# Tuning a minibinder against ribosomal protein uL22

The target is large ribosomal subunit protein uL22 from Verrucomicrobiae.

Target sequence: MEVQAVTKNVRIAPRKAREVMRQISGLPVEEAQALLQYIPRKAARLIFKTLKSAVANAEDQARVGNLNLNTAKLRVSRAEIGAGIAIKRMRTRARGAASVIKKRTSHISIVVSDDANSSREPQSKSKSTSKSKSAAKAKAKAKA

Starting minibinder: DPEAFAAILNEEDKDYMMHRMLREHRRLRREARRQGGMSIAEMKRKLEDFWLPLRPEVEPRMARRRHHHQ

All structures here are predictions, and each mutation's effect is inferred from them rather than measured.

## 1. What does p.Met17Glu + p.His25Arg + p.Arg29Glu + p.Glu48Leu do?

Predicted affinity is far lower, with no reliable placement on the target. In the starting design, our baseline, Met17 rests on the target's Pro40, while His25 and Arg29 cover its Leu27 and His25 hydrogen-bonds to its Glu31. A glutamate at 29 may repel that acid, though the mutations cannot be separated.

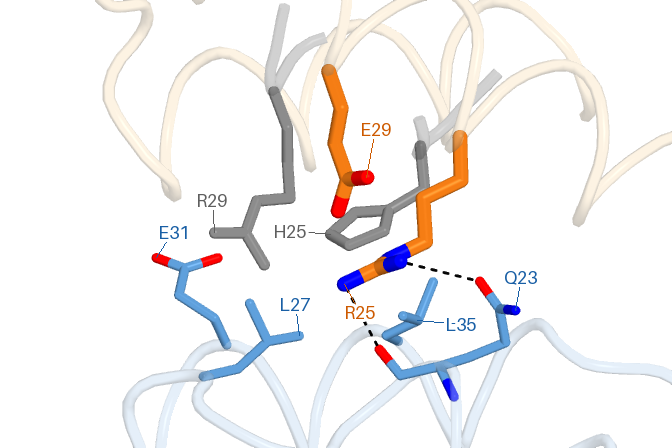
Binder mutations p.His25Arg + p.Arg29Glu near target Leu27, Glu31 and Leu35, with old side chains gray, new ones orange and target residues blue. The close-ups each come from a single predicted structure, whose polar contacts are dashed; a bond that most other predictions lack is treated as absent in the text.

## 2. How does p.Ala6Phe + p.Leu22Phe + p.Glu48Lys + p.Trp51Tyr fare?

It is predicted to bind better and becomes the baseline. In helix 1, Ala6 reached only the target's Pro40, whereas Phe6 spans Gln37 through Pro40. In helix 2, Phe22 trades target Leu35 for Val20 while keeping Gln23 and Ile39. Tyr51 inherits tryptophan's contact with target Tyr38, which Lys48 only grazes. Broader nonpolar packing may explain the gain.

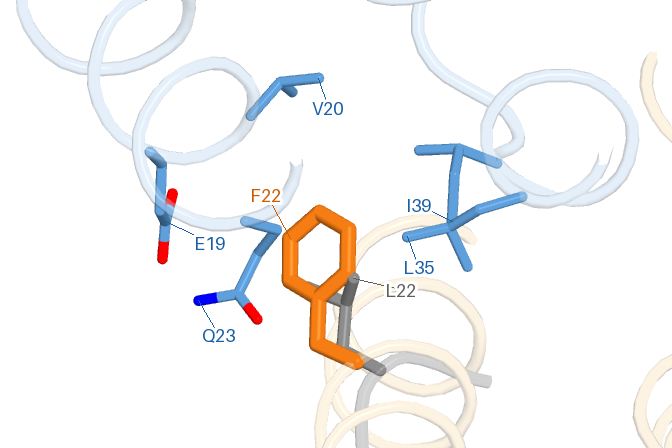
Binder p.Leu22Phe beside target Val20, Gln23, Leu35 and Ile39.

## 3. What happens with p.Leu9Asn + p.Phe22Asn + p.Met43Gln + p.Tyr51Arg?

The modelled interaction gets much weaker, and its geometry is uncertain. The old side chains packed against the target's Pro40, Ile39, Glu31 and Tyr38, respectively. Making them all polar probably removes too much water-excluding surface.

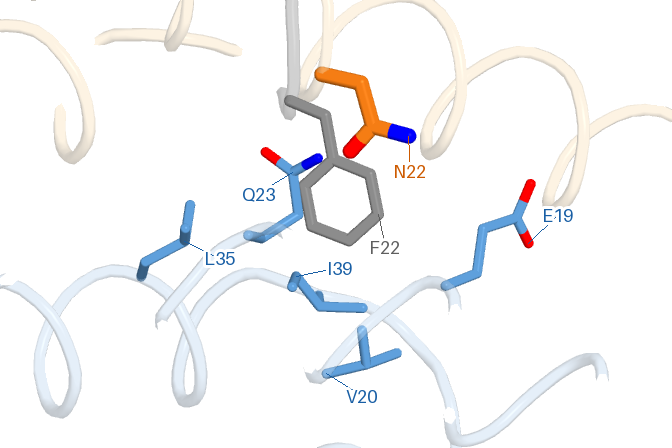
Binder p.Phe22Asn with target Val20, Gln23 and Ile39.

## 4. What about p.Glu11Asp + p.Met17Pro + p.Met18Pro + p.His19Phe?

This is computed to be highly unfavorable. The binder shifts, losing Glu11's bonds to target Arg41, His19's hydrogen bond to target Glu19, and Phe6's packing on target Tyr38 through Pro40. Proline cannot donate a backbone hydrogen bond, so the adjacent pair may distort helix 2.

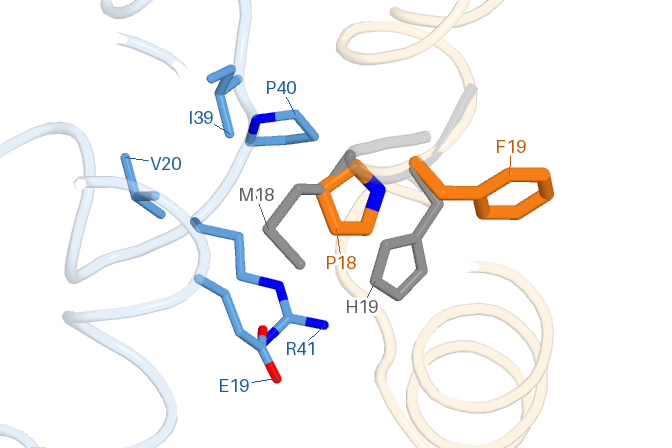
Binder p.Met18Pro + p.His19Phe near target Glu19, Ile39 and Arg41.

## 5. What does p.Phe22Gln do alone?

Predicted affinity is about the same, so the baseline stays. Gln22 keeps the target's Gln23 but lets go of Val20 and Ile39. Apparently this position can do without a ring when the rest of the binder is unchanged.

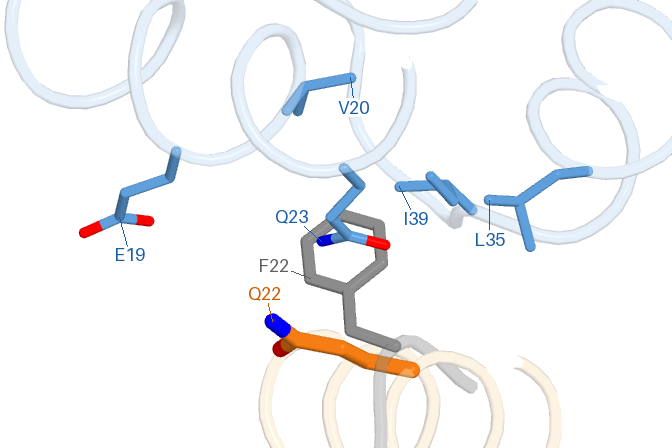
Binder p.Phe22Gln facing target Val20, Gln23 and Ile39.

## 6. How does p.Glu3Ala + p.Glu11Arg + p.Lys14Arg + p.Ile40Phe compare?

The modelled interaction hardly changes, and the mutations are dropped. Salt bridges from Glu3 and Glu11 to the target's Arg45 and Arg41 disappear, while Arg14 still meets target Pro40 and Phe40 still covers target Glu30 and Glu31. Those bridges may be worth little, as is common for charges exposed to water.

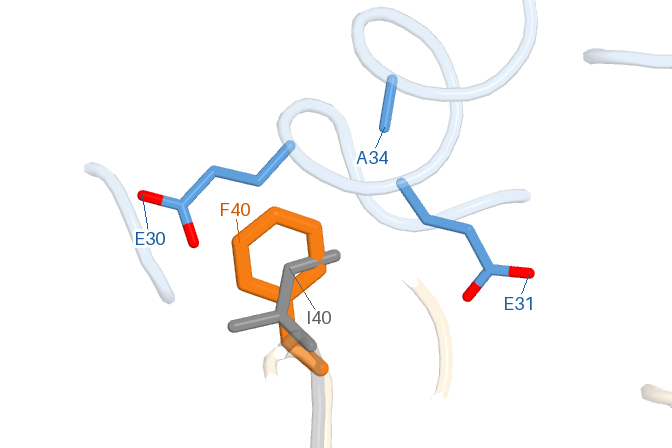
Binder p.Ile40Phe next to target Glu30, Glu31 and Ala34.

## 7. What is the effect of p.Phe6Glu?

It is predicted to bind about as well, leaving Phe6 in the baseline. Glu6 gives up the target's Gln37, Tyr38 and Ile39 but packs on Pro40 and Arg41, hydrogen-bonds to the Lys42 backbone and forms a salt bridge with Arg45. Polar contacts with this basic patch seem to offset the lost ring.

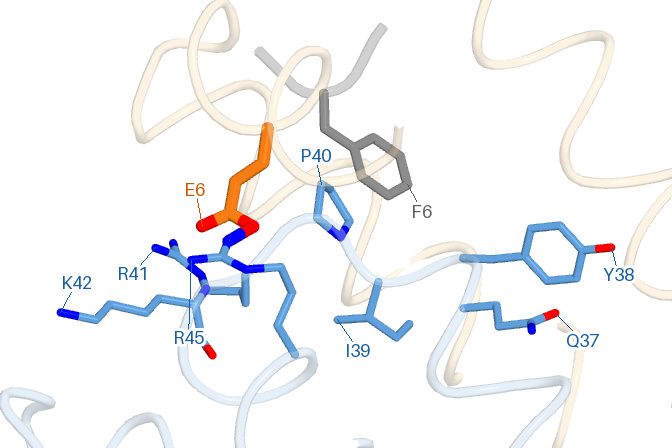
Binder p.Phe6Glu among target Tyr38, Pro40, Arg41, Lys42 and Arg45.

## 8. Where does p.Glu31Arg + p.Ala41Arg + p.Lys44Arg + p.Lys46Asn lead?

Predicted affinity is higher, and all four mutations join the baseline. The contacts offer little explanation: binder positions 31, 41 and 46 have no lasting contact with the target, and Arg44 merely brushes its Glu30 and Ala34, where lysine had packed on Ala34. Added positive charge might suit the target's acidic Glu30 and Glu31.

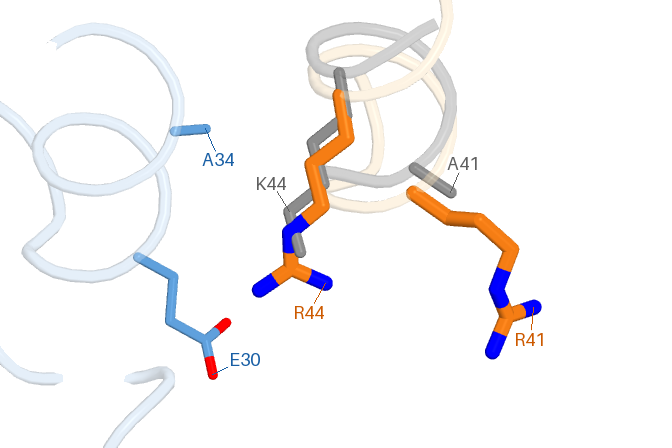
Binder p.Ala41Arg + p.Lys44Arg with target Glu30 and Ala34.

## 9. What comes of p.Arg26Leu + p.Arg29Trp + p.Met43Arg + p.Tyr51Met?

The design is predicted to bind far worse, with no trustworthy complex. In the baseline, Arg26 hydrogen-bonds to the target's Gln23, and Arg29 forms a salt bridge with its Glu31. Leucine and tryptophan cannot reproduce that pairing. Met43's packing on target Glu31 and Tyr51's on target Tyr38 are also altered, so blame is hard to assign.

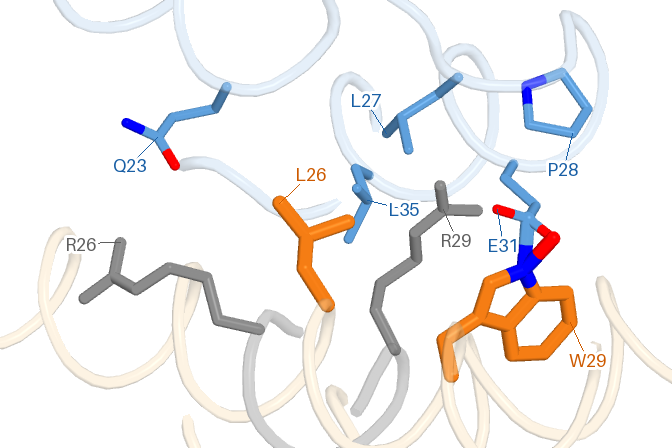
Binder p.Arg26Leu + p.Arg29Trp near target Gln23, Leu27 and Glu31.

## 10. How does p.Phe6Gln + p.Phe22Leu + p.Asn46His + p.Met62Arg do?

The modelled interaction gets weaker. Gln6 holds no stable contact, and Leu22 touches the target's Gln23 and Leu35 but misses Val20 and Ile39. Binder positions 46 and 62 stay off the interface. Each ring was replaceable alone, but losing both, without glutamate's compensating bonds at 6, may be too much.

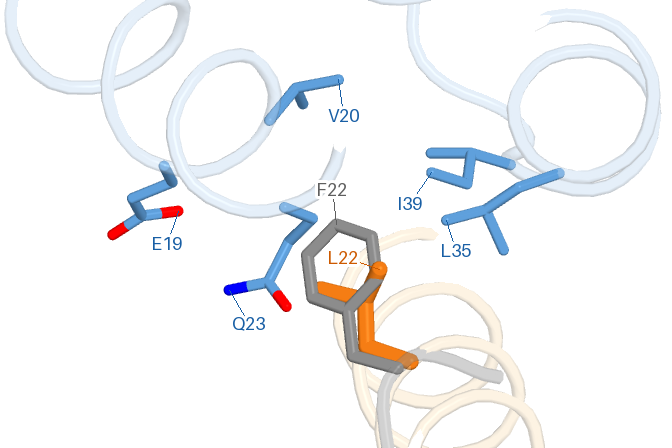
Binder p.Phe22Leu beside target Val20, Gln23, Leu35 and Ile39.

## 11. What does p.Glu59Ile change?

Predicted affinity holds level, and the mutation is not kept. Neither side chain at this binder loop position engages the target. A salt bridge appears between binder Asp15 and target Lys16, without evident benefit.

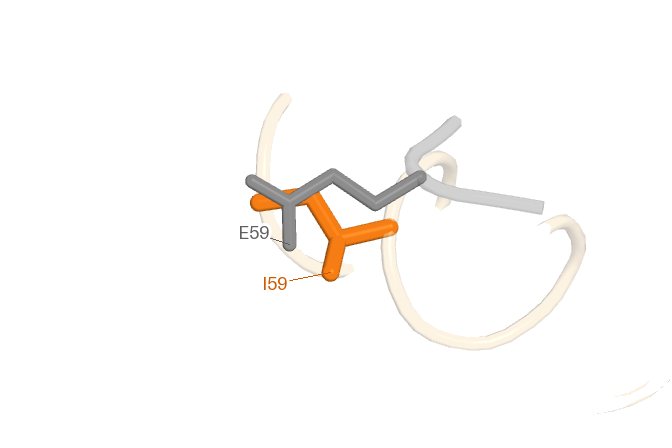
Binder p.Glu59Ile, with no target residue near enough to draw.

## 12. What follows from p.Phe6Val + p.Lys14Arg + p.Met21Ile + p.Arg29Gln?

The combination is computed to be strongly unfavorable. Val6 reaches only the target's Pro40, Ile21 keeps target Tyr38 but loses Ile39, and neutral Gln29 gives up the salt bridge to target Glu31. Arg14 adds a contact with target Arg41, a like charge. These changes probably add up.

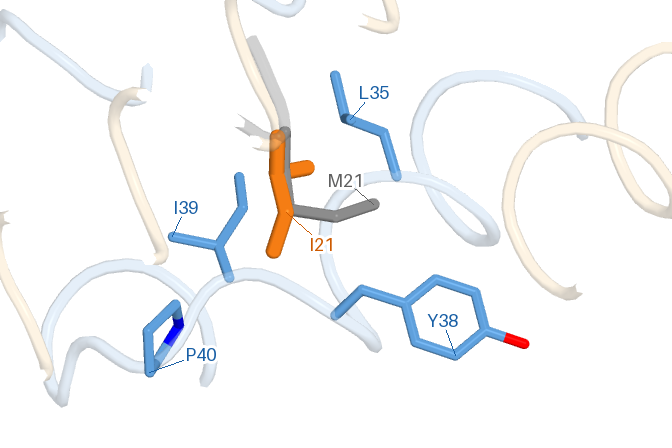
Binder p.Met21Ile facing target Leu35, Tyr38 and Ile39.

## 13. And p.Phe6His + p.Leu47Trp + p.Lys48Arg + p.Tyr51Glu?

Predicted affinity is much lower, and no dependable binding mode emerges. All four original residues border the target's Tyr38, with Leu47 also fitting against its Ala34 and Leu35. Tryptophan may crowd that spot, while glutamate at 51 removes an aromatic partner.

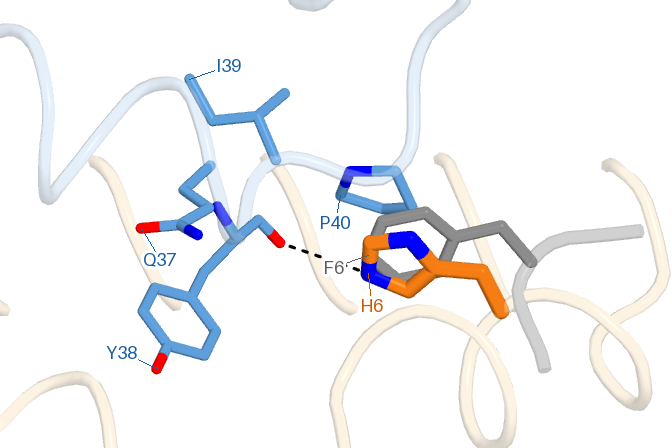
Binder p.Phe6His near target Tyr38, Ile39 and Pro40.

## 14. How does p.Phe6Met + p.Lys14Phe + p.Arg29Met + p.Arg44Gly turn out?

It is predicted to bind much worse, and its position is unresolved. Phe6 and Lys14 had flanked the target's Pro40. Met29 cannot form arginine's salt bridge with target Glu31, and Gly44 may loosen helix 3. Any of these could contribute.

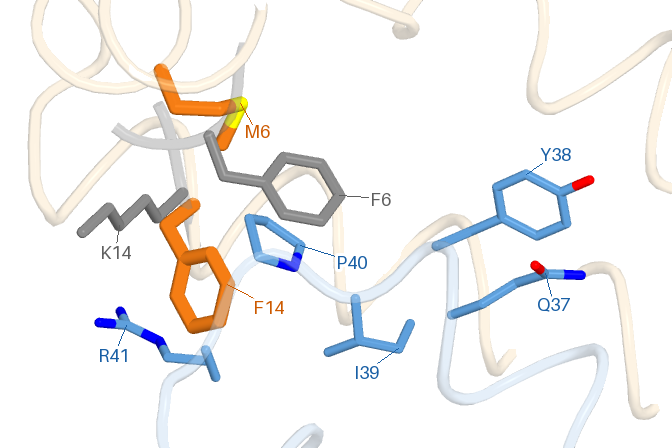
Binder p.Phe6Met + p.Lys14Phe, overlaid on the earlier design's pose, near target Tyr38, Pro40 and Arg41.

## 15. What does p.Pro2Ile + p.Phe6Ala + p.Phe22Met + p.Glu59Ile bring?

The result is computed to be unfavorable. Ile2 gains packing on the target's Gln37 and Tyr38, but Ala6 retains only target Pro40 and Met22 only target Gln23. Ile59 makes no steady contact. As in design 10, both rings go and binder Met21 loses target Ile39, suggesting that covering Ile39 matters.

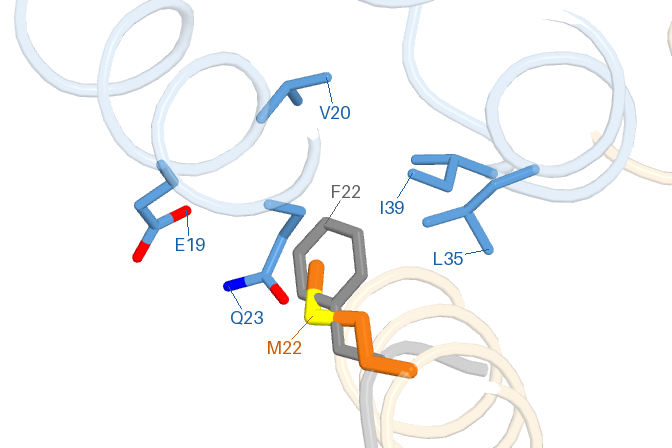
Binder p.Phe22Met with target Val20, Gln23 and Ile39.

## 16. What about p.Phe22Tyr?

The modelled interaction is essentially unchanged, so Phe22 stays. Tyrosine keeps the target's Gln23 and Ile39 while losing Val20. The site seems to tolerate the extra hydroxyl without rewarding it.

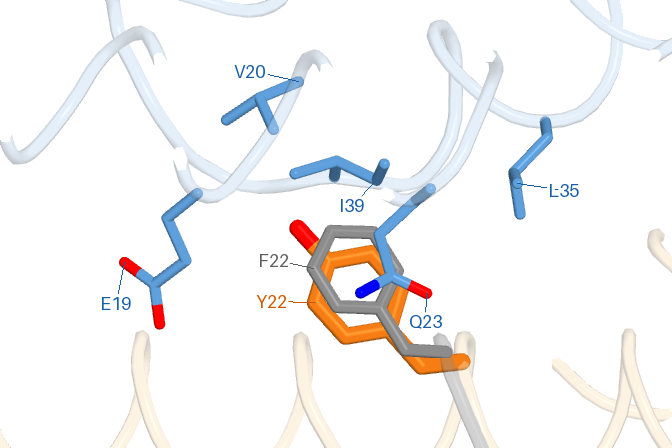
Binder p.Phe22Tyr beside target Val20, Gln23 and Ile39.

## 17. What happens under p.Phe6Tyr + p.Met21Tyr + p.Ile40Leu + p.Tyr51Thr?

Predicted affinity falls sharply, leaving no credible arrangement. Phe6, Met21 and Tyr51 all packed on the target's Tyr38, and Ile40 on its Glu30 and Glu31. A rigid ring at 21 may not fit where flexible methionine did, and threonine at 51 may be too short.

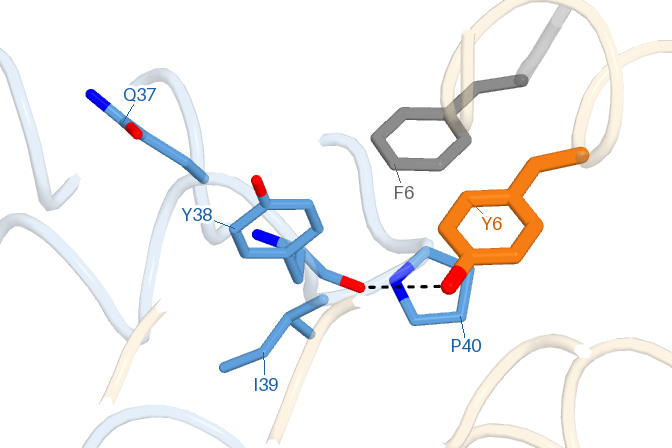
Binder p.Phe6Tyr near target Tyr38, Ile39 and Pro40.

## 18. What does p.Pro53Asp do?

The modelled interaction gets stronger, and the mutation enters the baseline. Neither residue makes steady contact with the target, yet binder Phe22 gains target Leu35 and binder Lys48 settles onto target Tyr38. Removing a proline may let helix 3 sit better, an indirect effect.

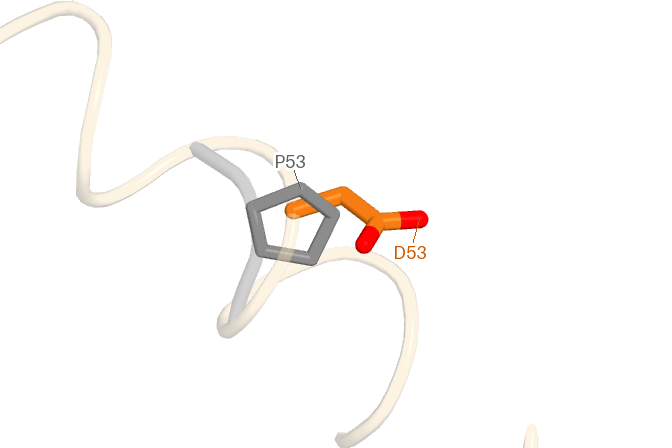
Binder p.Pro53Asp, with no target residue close enough to show.

## What does uL22 want from a binder?

Design 18 is the best overall, combining its mutation with those of designs 2 and 8. It is predicted to bind far better than the start, with a confidently modelled interface.

Final sequence: DPEAFFAILNEEDKDYMMHRMFREHRRLRRRARRQGGMSIREMRRNLKDFYLDLRPEVEPRMARRRHHHQ

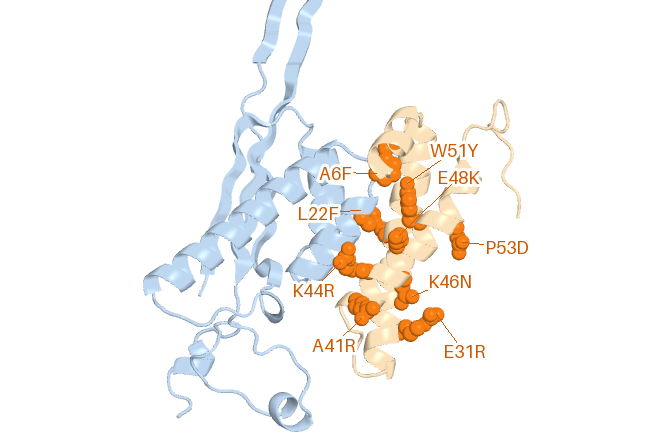
The final complex, with the target pale blue, the binder pale orange and side chains that differ from the start as orange spheres.

The predictions favor nonpolar cover over the target's Leu35, Tyr38, Ile39 and Pro40, supplied by binder Phe6, Met17, Met18, Met21, Phe22, Leu47 and Tyr51. Position 6 also accepts glutamate, which turns toward the target's basic patch, and position 22 accepts glutamine or tyrosine. Designs replacing both phenylalanines together are predicted to bind worse.

Near the target's Leu27 and Glu31, the models favor side chains that both pack and form polar bonds, like binder His25 and Arg29. Every design that removes Arg29, or the aromatic ring at 51, has far lower predicted affinity, although neither change is tested alone. The salt bridges from binder positions 3 and 11 look more expendable.

The predictions argue against making several packing residues polar at once, crowding or stripping the contacts around the target's Tyr38, and placing prolines in helix 2. They also favor looking beyond the interface, since replacing binder Pro53 helps without a direct contact.